User: A leucine flanked by acidic and nonpolar neighbours sits in the site that this minibinder faces on Calaxin, from Oryzias.

The target is: MSSASKKAIQALAETISKKVEHFNKKEVECLIWKFNALLEAQKHSDGSVSGLDRNQFKVVLHNLFEMTDDFIMDRVFRIFDKDNDGFVTVEEWIQGLSVHFWGTLDEQKKYCFHMYDLKGSGFITRDDIFLLLKDSFHLRLEEEGREDDYQDEQDEINELMEIVLKKMDHDKDGRLSFQDFEKSVKKEELLLEAFGSCLPNFRTKKKFEQQVLEKQQDE

The starting binder is: SRRVRMLEGRFRRLIIYLAASEDPAVRLSYVRQMIDTLEALGEAAEEDPRLMSFYRFLKRENQ

Predicted complex (target, then binder):
Amino acid sequence: MSSASKKAIQALAETISKKVEHFNKKEVECLIWKFNALLEAQKHSDGSVSGLDRNQFKVVLHNLFEMTDDFIMDRVFRIFDKDNDGFVTVEEWIQGLSVHFWGTLDEQKKYCFHMYDLKGSGFITRDDIFLLLKDSFHLRLEEEGREDDYQDEQDEINELMEIVLKKMDHDKDGRLSFQDFEKSVKKEELLLEAFGSCLPNFRTKKKFEQQVLEKQQDE
Amino acid sequence: SRRVRMLEGRFRRLIIYLAASEDPAVRLSYVRQMIDTLEALGEAAEEDPRLMSFYRFLKRENQ
Repeated sequence: MSSASKKAIQALAETISKKVEHFNKKEVECLIWKFNALLEAQKHSDGSVSGLDRNQFKVVLHNLFEMTDDFIMDRVFRIFDKDNDGFVTVEEWIQGLSVHFWGTLDEQKKYCFHMYDLKGSGFITRDDIFLLLKDSFHLRLEEEGREDDYQDEQDEINELMEIVLKKMDHDKDGRLSFQDFEKSVKKEELLLEAFGSCLPNFRTKKKFEQQVLEKQQDE
Repeated sequence: SRRVRMLEGRFRRLIIYLAASEDPAVRLSYVRQMIDTLEALGEAAEEDPRLMSFYRFLKRENQ
């Protein structure tokens, strides 16, 4: 890496680190370096685009964070792509990782809410809750020997959905606003991930620290 | 693994049932089931500070 490129990265890191809550300047430098390497390794045509598109970003989620569920990866992309232009910029990359790995409880509430708002409607709808809870039943049904579970699946999912709405839908409009979700989690932090895992586990966080933040450029 | 994912799903469903329950005896039953689920997760739960924080909270509720 040339001296000019190193200075450019350092200048950009100075700018971004002032905007990002949970990374210092050195860590931002590492993240810029990693982002640039990922962008170069996955380009097929030209160098005119300065961000990762949806498919490139999902490859990153799969390879670095061991995500395998395409539906989940699409939702993570949508959260990182704050201006919804179809590309995750280096700044969006770093801001998204800051919240994803080191977010405060308030940041986590917003992150998880957006993960659960499957259609981007601004609400967690009945359909959203149904689909999210259904994943839990698929894992249980993969255990052998329970044909009766298939016959009762929709009834149990609907029961859990109604329980959730009764508990969390404080303004009683049949869907969950961010305010509904936030109030419920404030009373019961366990509800933060009630509809499914949104945040990285400890092993993924440790792997990220070792592979991304501890990587040094010697050139 | 599949077993770890199944236990995590069970834990999340128990969260919902606990949140909806007001009868202290029913709540205690769910708390105990949640503790059992985290213990069945074993090392996967022990290595996760967030799950261990929940475990300690649940143990206090089980008093």

How does the binder meet that leucine?

Advisor: It is the target's L160, and R13, I16 and Y17 on the binder's first helix all rest against it. The binder has 63 residues, so every higher number belongs to the target. All structures and binding changes here are computed predictions, not measurements.

User: Binder R13 also lies against F137, hydrogen-bonds to the S136 backbone and sits near the like-charged R140. Does R to E at position 13 damage the interface?

Advisor: No, binding is predicted to hold. E13 hydrogen-bonds to S136, keeps L160 and forms a salt bridge with R140, which may offset losing F137. The starting design remains the incumbent, the best so far, on which the next candidate is built.

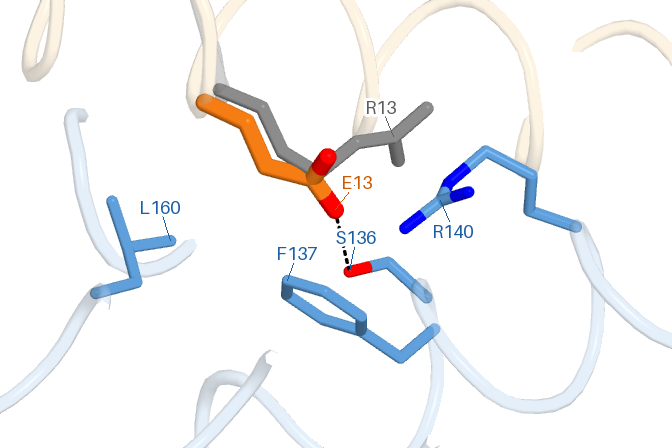
R to E at position 13 beside target S136, F137, R140 and L160, with the old side chain gray, the new one orange and target residues blue. Dashes in these pictures mark polar contacts in a single prediction; the discussion ignores those that don't recur across predictions.

User: Binder L18 in helix 1 has no stable target contact, while F54 in helix 4 rests on L190. Estimate whether L to Y at position 18 with F to A at position 54 improves, impairs or maintains binding.

Advisor: It improves predicted binding, and this candidate becomes the incumbent. Y18 only grazes E188 and A54 only grazes L190, but binder R27 gains a salt bridge with E188, M34 meets L190 and E47 meets F202. The binder may settle differently around L190, though neither mutation can be credited alone.

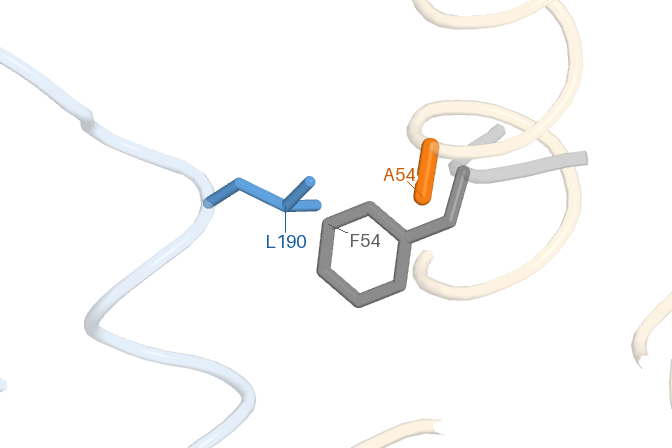
F to A at position 54, beside target L190.

User: Say whether R to K at position 27, that helix 2 partner of E188, raises binding.

Advisor: It doesn't; modelled binding is flat. K27 makes no lasting contact, suggesting that the salt bridge contributes little. The incumbent keeps R27.

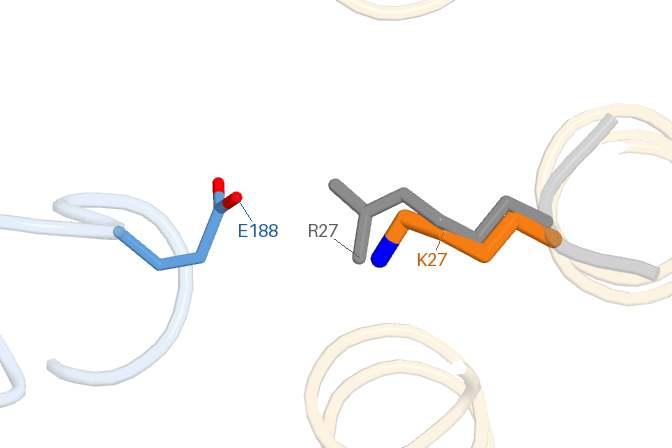
R to K at position 27, beside target E188.

User: Binder Y17 hydrogen-bonds to E156 and covers L160 and I163, while A19 touches L191 and bonds to K167 through its backbone. Would Y to L at position 17 with A to D at position 19 harm the interface?

Advisor: Yes, predicted binding suffers greatly, and the incumbent stays. L17 keeps only L160 and D19 only L191. The binder shifts, with R13 losing its S136 bond and I15 leaving E193 and A194. Losing tyrosine's ring and hydroxyl could be responsible, as could placing a charge against leucine.

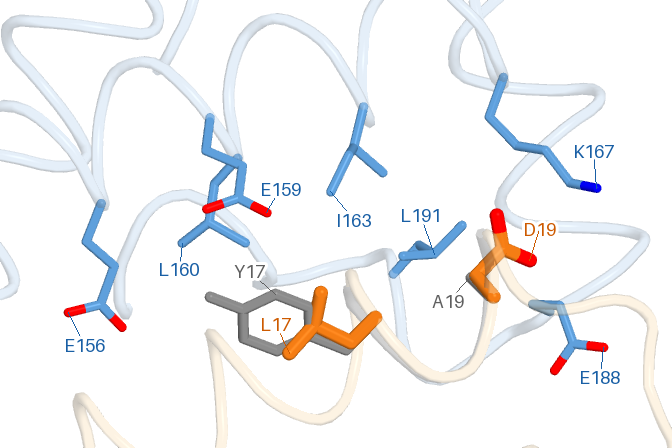
Y to L at position 17 and A to D at position 19, among target E156, L160, I163, K167 and L191.

User: Binder R13 spans S136, F137 and L160, and I15 nestles among L190, L191, E193 and A194. What is your estimate for R to V at position 13 with I to K at position 15?

Advisor: The pair is predicted to impair binding severely and is dropped. V13 retains F137 and L160 but not the S136 bond. K15 holds only L190, adding a hydrogen bond to its backbone, and Y17 loses its E156 bond. Lysine may suit this largely nonpolar patch poorly, but the effects aren't separated.

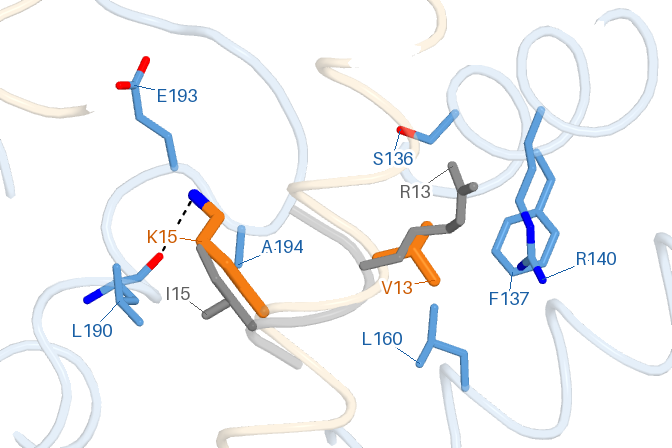
R to V at position 13 and I to K at position 15, among target S136, F137, L160, L190, E193 and A194.

User: Binder A20, in helix 1, just brushes I163 and K167. Does A to G at position 20 raise binding?

Advisor: It does in the prediction, so G20 joins the incumbent. It brushes only I163, and E47 stops resting on F202. These contacts don't explain the gain.

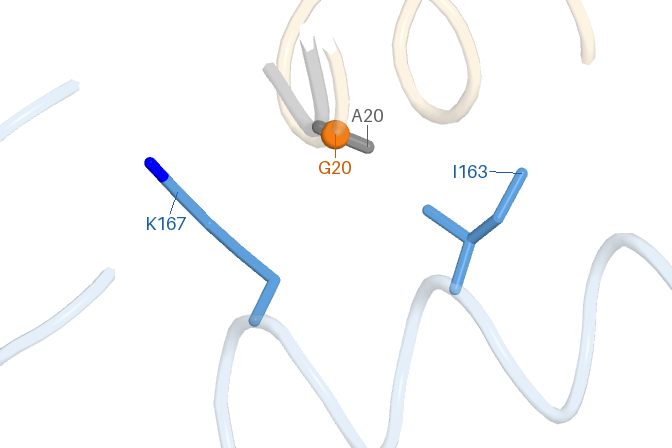
A to G at position 20, beside target I163 and K167.

User: Binder R13 now has a salt bridge with E156 alongside its S136, F137 and L160 contacts. Does R to S at position 13 damage the interface?

Advisor: Yes, binding is expected to suffer, so R13 stays. S13 scarcely reaches R140 and L160. Since glutamate is tolerated here in the starting design, the position probably needs length and hydrogen bonding more than positive charge.

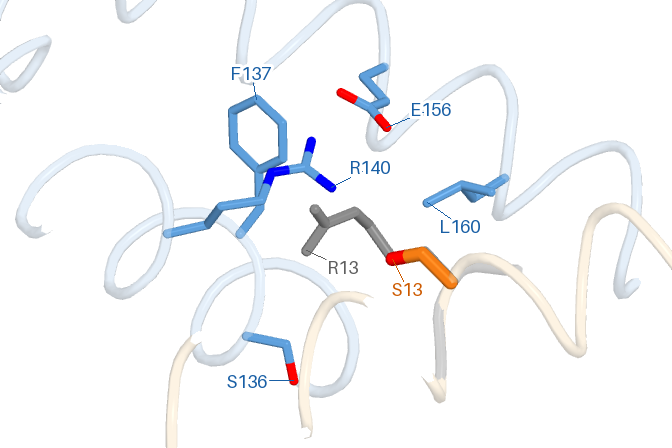
R to S at position 13, among target S136, F137, R140, E156 and L160.

User: Binder I16 fits against L160, I163, V164 and A194. Does I to Y at position 16 improve, impair or maintain binding?

Advisor: It impairs predicted binding and isn't kept. Y16 reaches L133 and F137 and hydrogen-bonds to the A194 backbone, but leaves I163. Meanwhile R13 loses its S136 bond and I15 loses L191, so the bulky ring seems to gain contacts at its neighbours' expense.

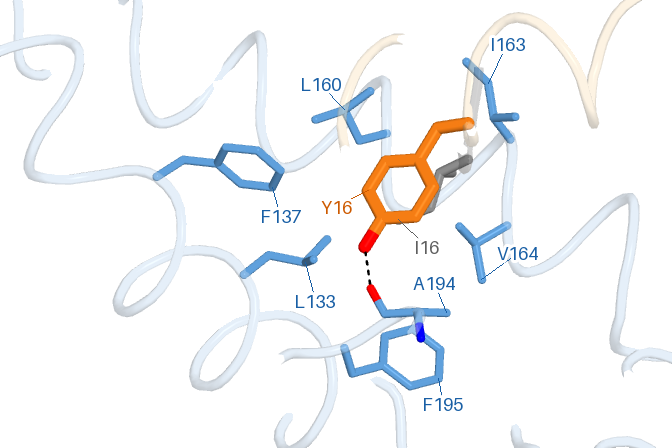
I to Y at position 16, among target L133, F137, L160, I163, V164 and A194.

User: Binder R13 and Y17 share E156 and L160, with R13 also bonding to S136. Say whether R to M at position 13 with Y to V at position 17 raises binding.

Advisor: It doesn't; it lowers computed binding, and the incumbent stands. M13 lies along S136, F137, R140 and L160 without arginine's polar bonds, while V17 only skims L160 and I163. Neither can hydrogen-bond to E156, a plausible cost, though either mutation could dominate.

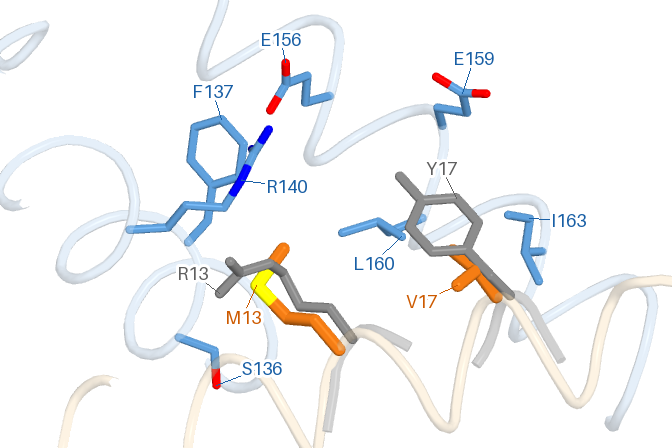
R to M at position 13 and Y to V at position 17, among target S136, F137, E156, L160 and I163.

User: Binder R12 lies across E193, A194 and S197, next to R13 with its bonds to S136 and E156. Would R to M at position 12 with R to I at position 13 hurt the interface?

Advisor: Yes, modelled binding suffers, so both arginines stay. M12 meets L133 and A194, and I13 keeps only F137 and L160. Nonpolar contact apparently doesn't replace what the arginines supply together.

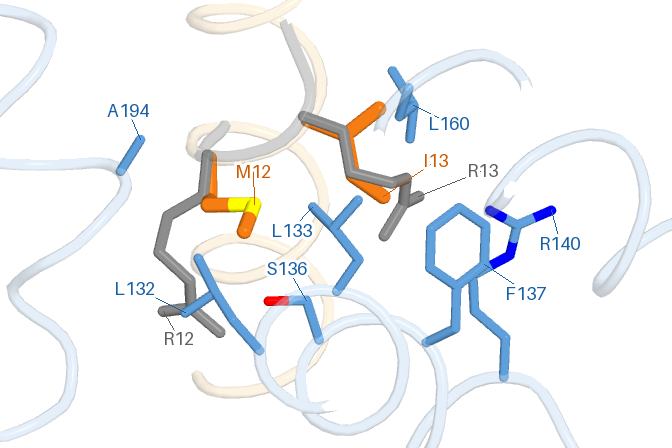
R to M at position 12 and R to I at position 13, among target L133, S136, F137, L160 and A194.

User: Binder E8, in helix 1, has no consistent partner on the target. Estimate the effect of E to K at position 8.

Advisor: It improves predicted binding, and K8 is carried forward. It has no consistent partner either, while P49 gains N201 and R12 loses S197. Reversing the charge might suit this acid-rich target at a distance, but no direct contact accounts for the result.

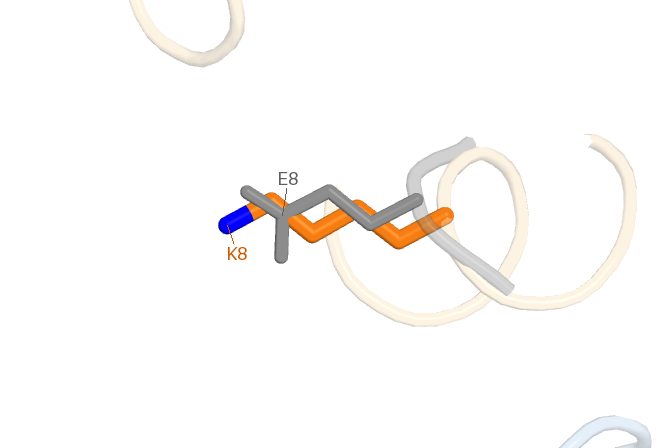
E to K at position 8, with no target residue near enough to draw.

User: Binder E22 sits in a loop, also without a stable contact. Does E to D at position 22 raise binding?

Advisor: It doesn't; expected binding is level, and E22 stays. D22 forms a salt bridge with K167, perhaps worth little because both charges already interact well with water.

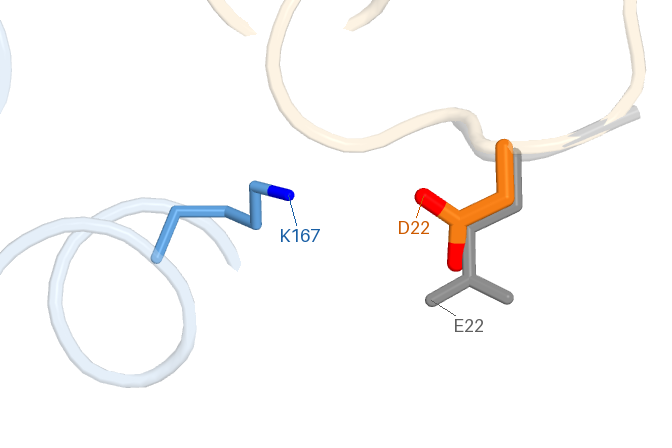
E to D at position 22, beside target K167.

User: Binder R12 now rests on S136, A194 and G196. Does R to V at position 12 damage the interface?

Advisor: Yes, predicted binding weakens, and the incumbent stays. V12 keeps S136 and A194 but misses G196. Farther off, E47 loses a backbone bond with F202 and P49 leaves N201. Arginine's reach may help seat the binder along this stretch of the target.

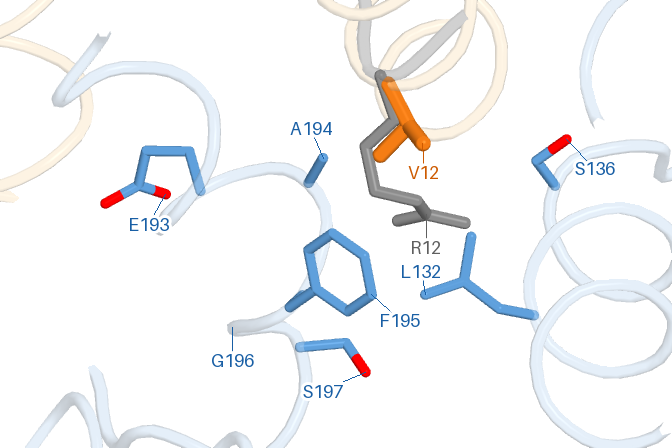
R to V at position 12, among target S136, E193, A194, G196 and S197.

User: Binder A25, in helix 2, makes no lasting target contact. Does A to D at position 25 improve, impair or maintain binding?

Advisor: It is predicted to maintain it. D25 finds no partner either, as one might expect away from the interface, and the incumbent keeps A25.

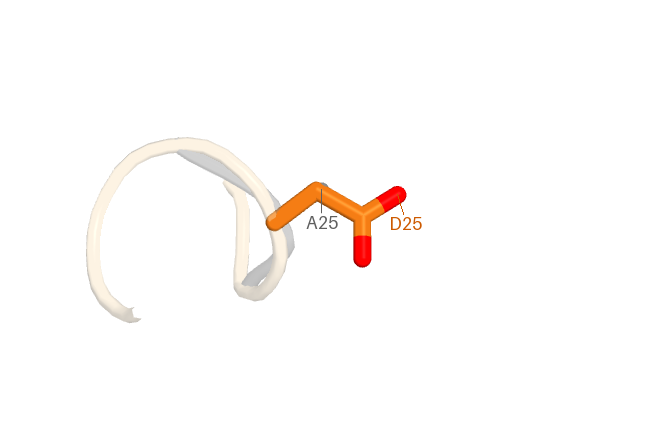
A to D at position 25, with no target residue near enough to draw.

User: Binder Y18 now leans on E188 and L190. Say whether Y to W at position 18 raises binding.

Advisor: It doesn't; computed binding is about the same, so Y18 remains. W18 covers the same residues, suggesting that either aromatic ring serves.

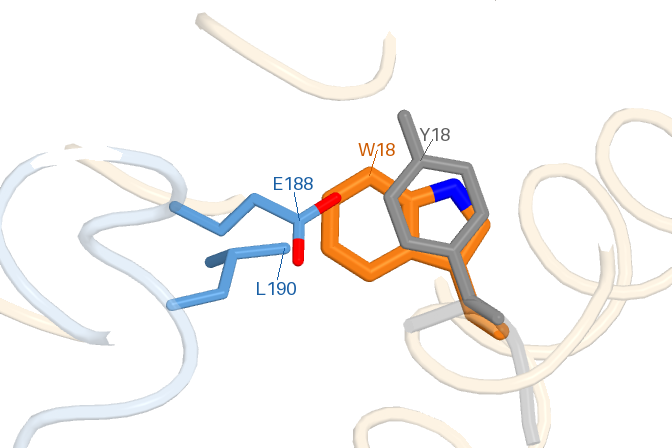
Y to W at position 18, beside target E188 and L190.

User: Binder E47 in helix 3 hydrogen-bonds to the backbones of F202 and R203, and F57 in helix 4 touches L190. Would E to K at position 47 with F to Y at position 57 harm the interface?

Advisor: Yes, binding is predicted to suffer, and neither is kept. K47 loses those bonds and only grazes F202, P49 leaves N201, and Y57 still touches L190. Lysine may be unwelcome near the positive R203, but a cost from the new hydroxyl can't be excluded.

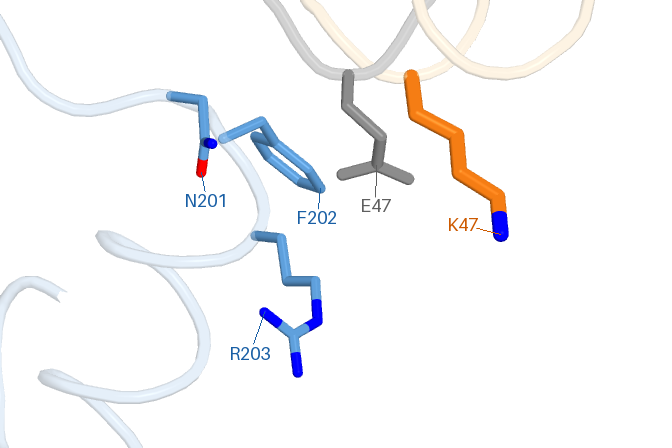
E to K at position 47, beside target N201, F202 and R203.

User: Binder G9, in helix 1, hardly reaches S136. What is your estimate for G to T at position 9?

Advisor: It maintains predicted binding, and G9 stays. T9 presses against S136 and hydrogen-bonds to its backbone, while R13 loses its own bond there, so the exchange may cancel out.

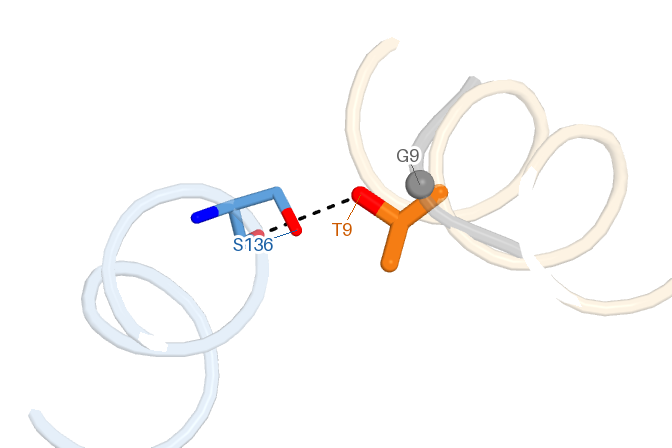
G to T at position 9, beside target S136.

User: Which candidate ranks highest overall?

Advisor: The incumbent, which carries E to K at position 8, L to Y at position 18, A to G at position 20 and F to A at position 54. Its predicted binding is far better than the starting design's, and its interface is modelled with confidence.

Its sequence is: SRRVRMLKGRFRRLIIYYAGSEDPAVRLSYVRQMIDTLEALGEAAEEDPRLMSAYRFLKRENQ

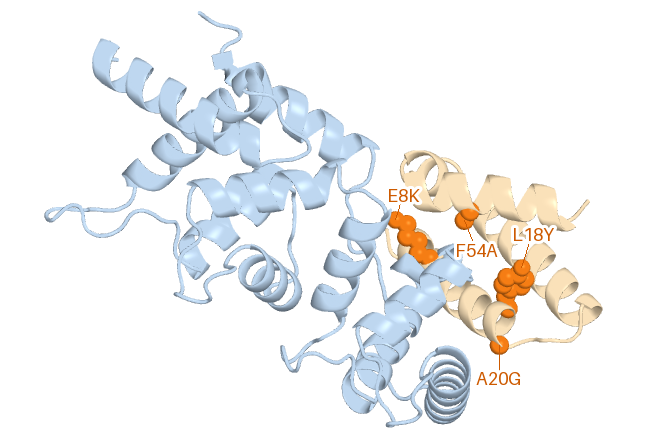
The whole final complex, with the target pale blue, the binder pale orange and side chains that differ from the start as orange spheres.

User: What does this target want from a binder?

Advisor: The predictions favor a first helix that combines nonpolar packing with long polar side chains. Binder I16 fits L160, I163 and V164, while I15 and A19 cover the L190 and L191 patch. Position 13 does best with a long side chain that hydrogen-bonds to S136, whether arginine or glutamate, and position 12 with arginine reaching G196. Tyrosine at 17 links E156 to L160 and I163, though the evidence for positions 15, 17 and 19 comes from paired mutations.

Around that core, they favor lysine at 8, glycine at 20, and an aromatic residue at 18 together with alanine at 54. Binder E47, P49 and R50 extend the interface along L199 to R203, with R50 also pairing with E193, and F57 rests on L190.

They disfavor serine at 13, valine at 12 and tyrosine at 16, along with the pairs that put charge at 15 or 19, make 13 nonpolar, shrink 17 or reverse the charge at 47. Peripheral salt bridges from positions 22 and 27 make little predicted difference, so preserving the central contacts comes first.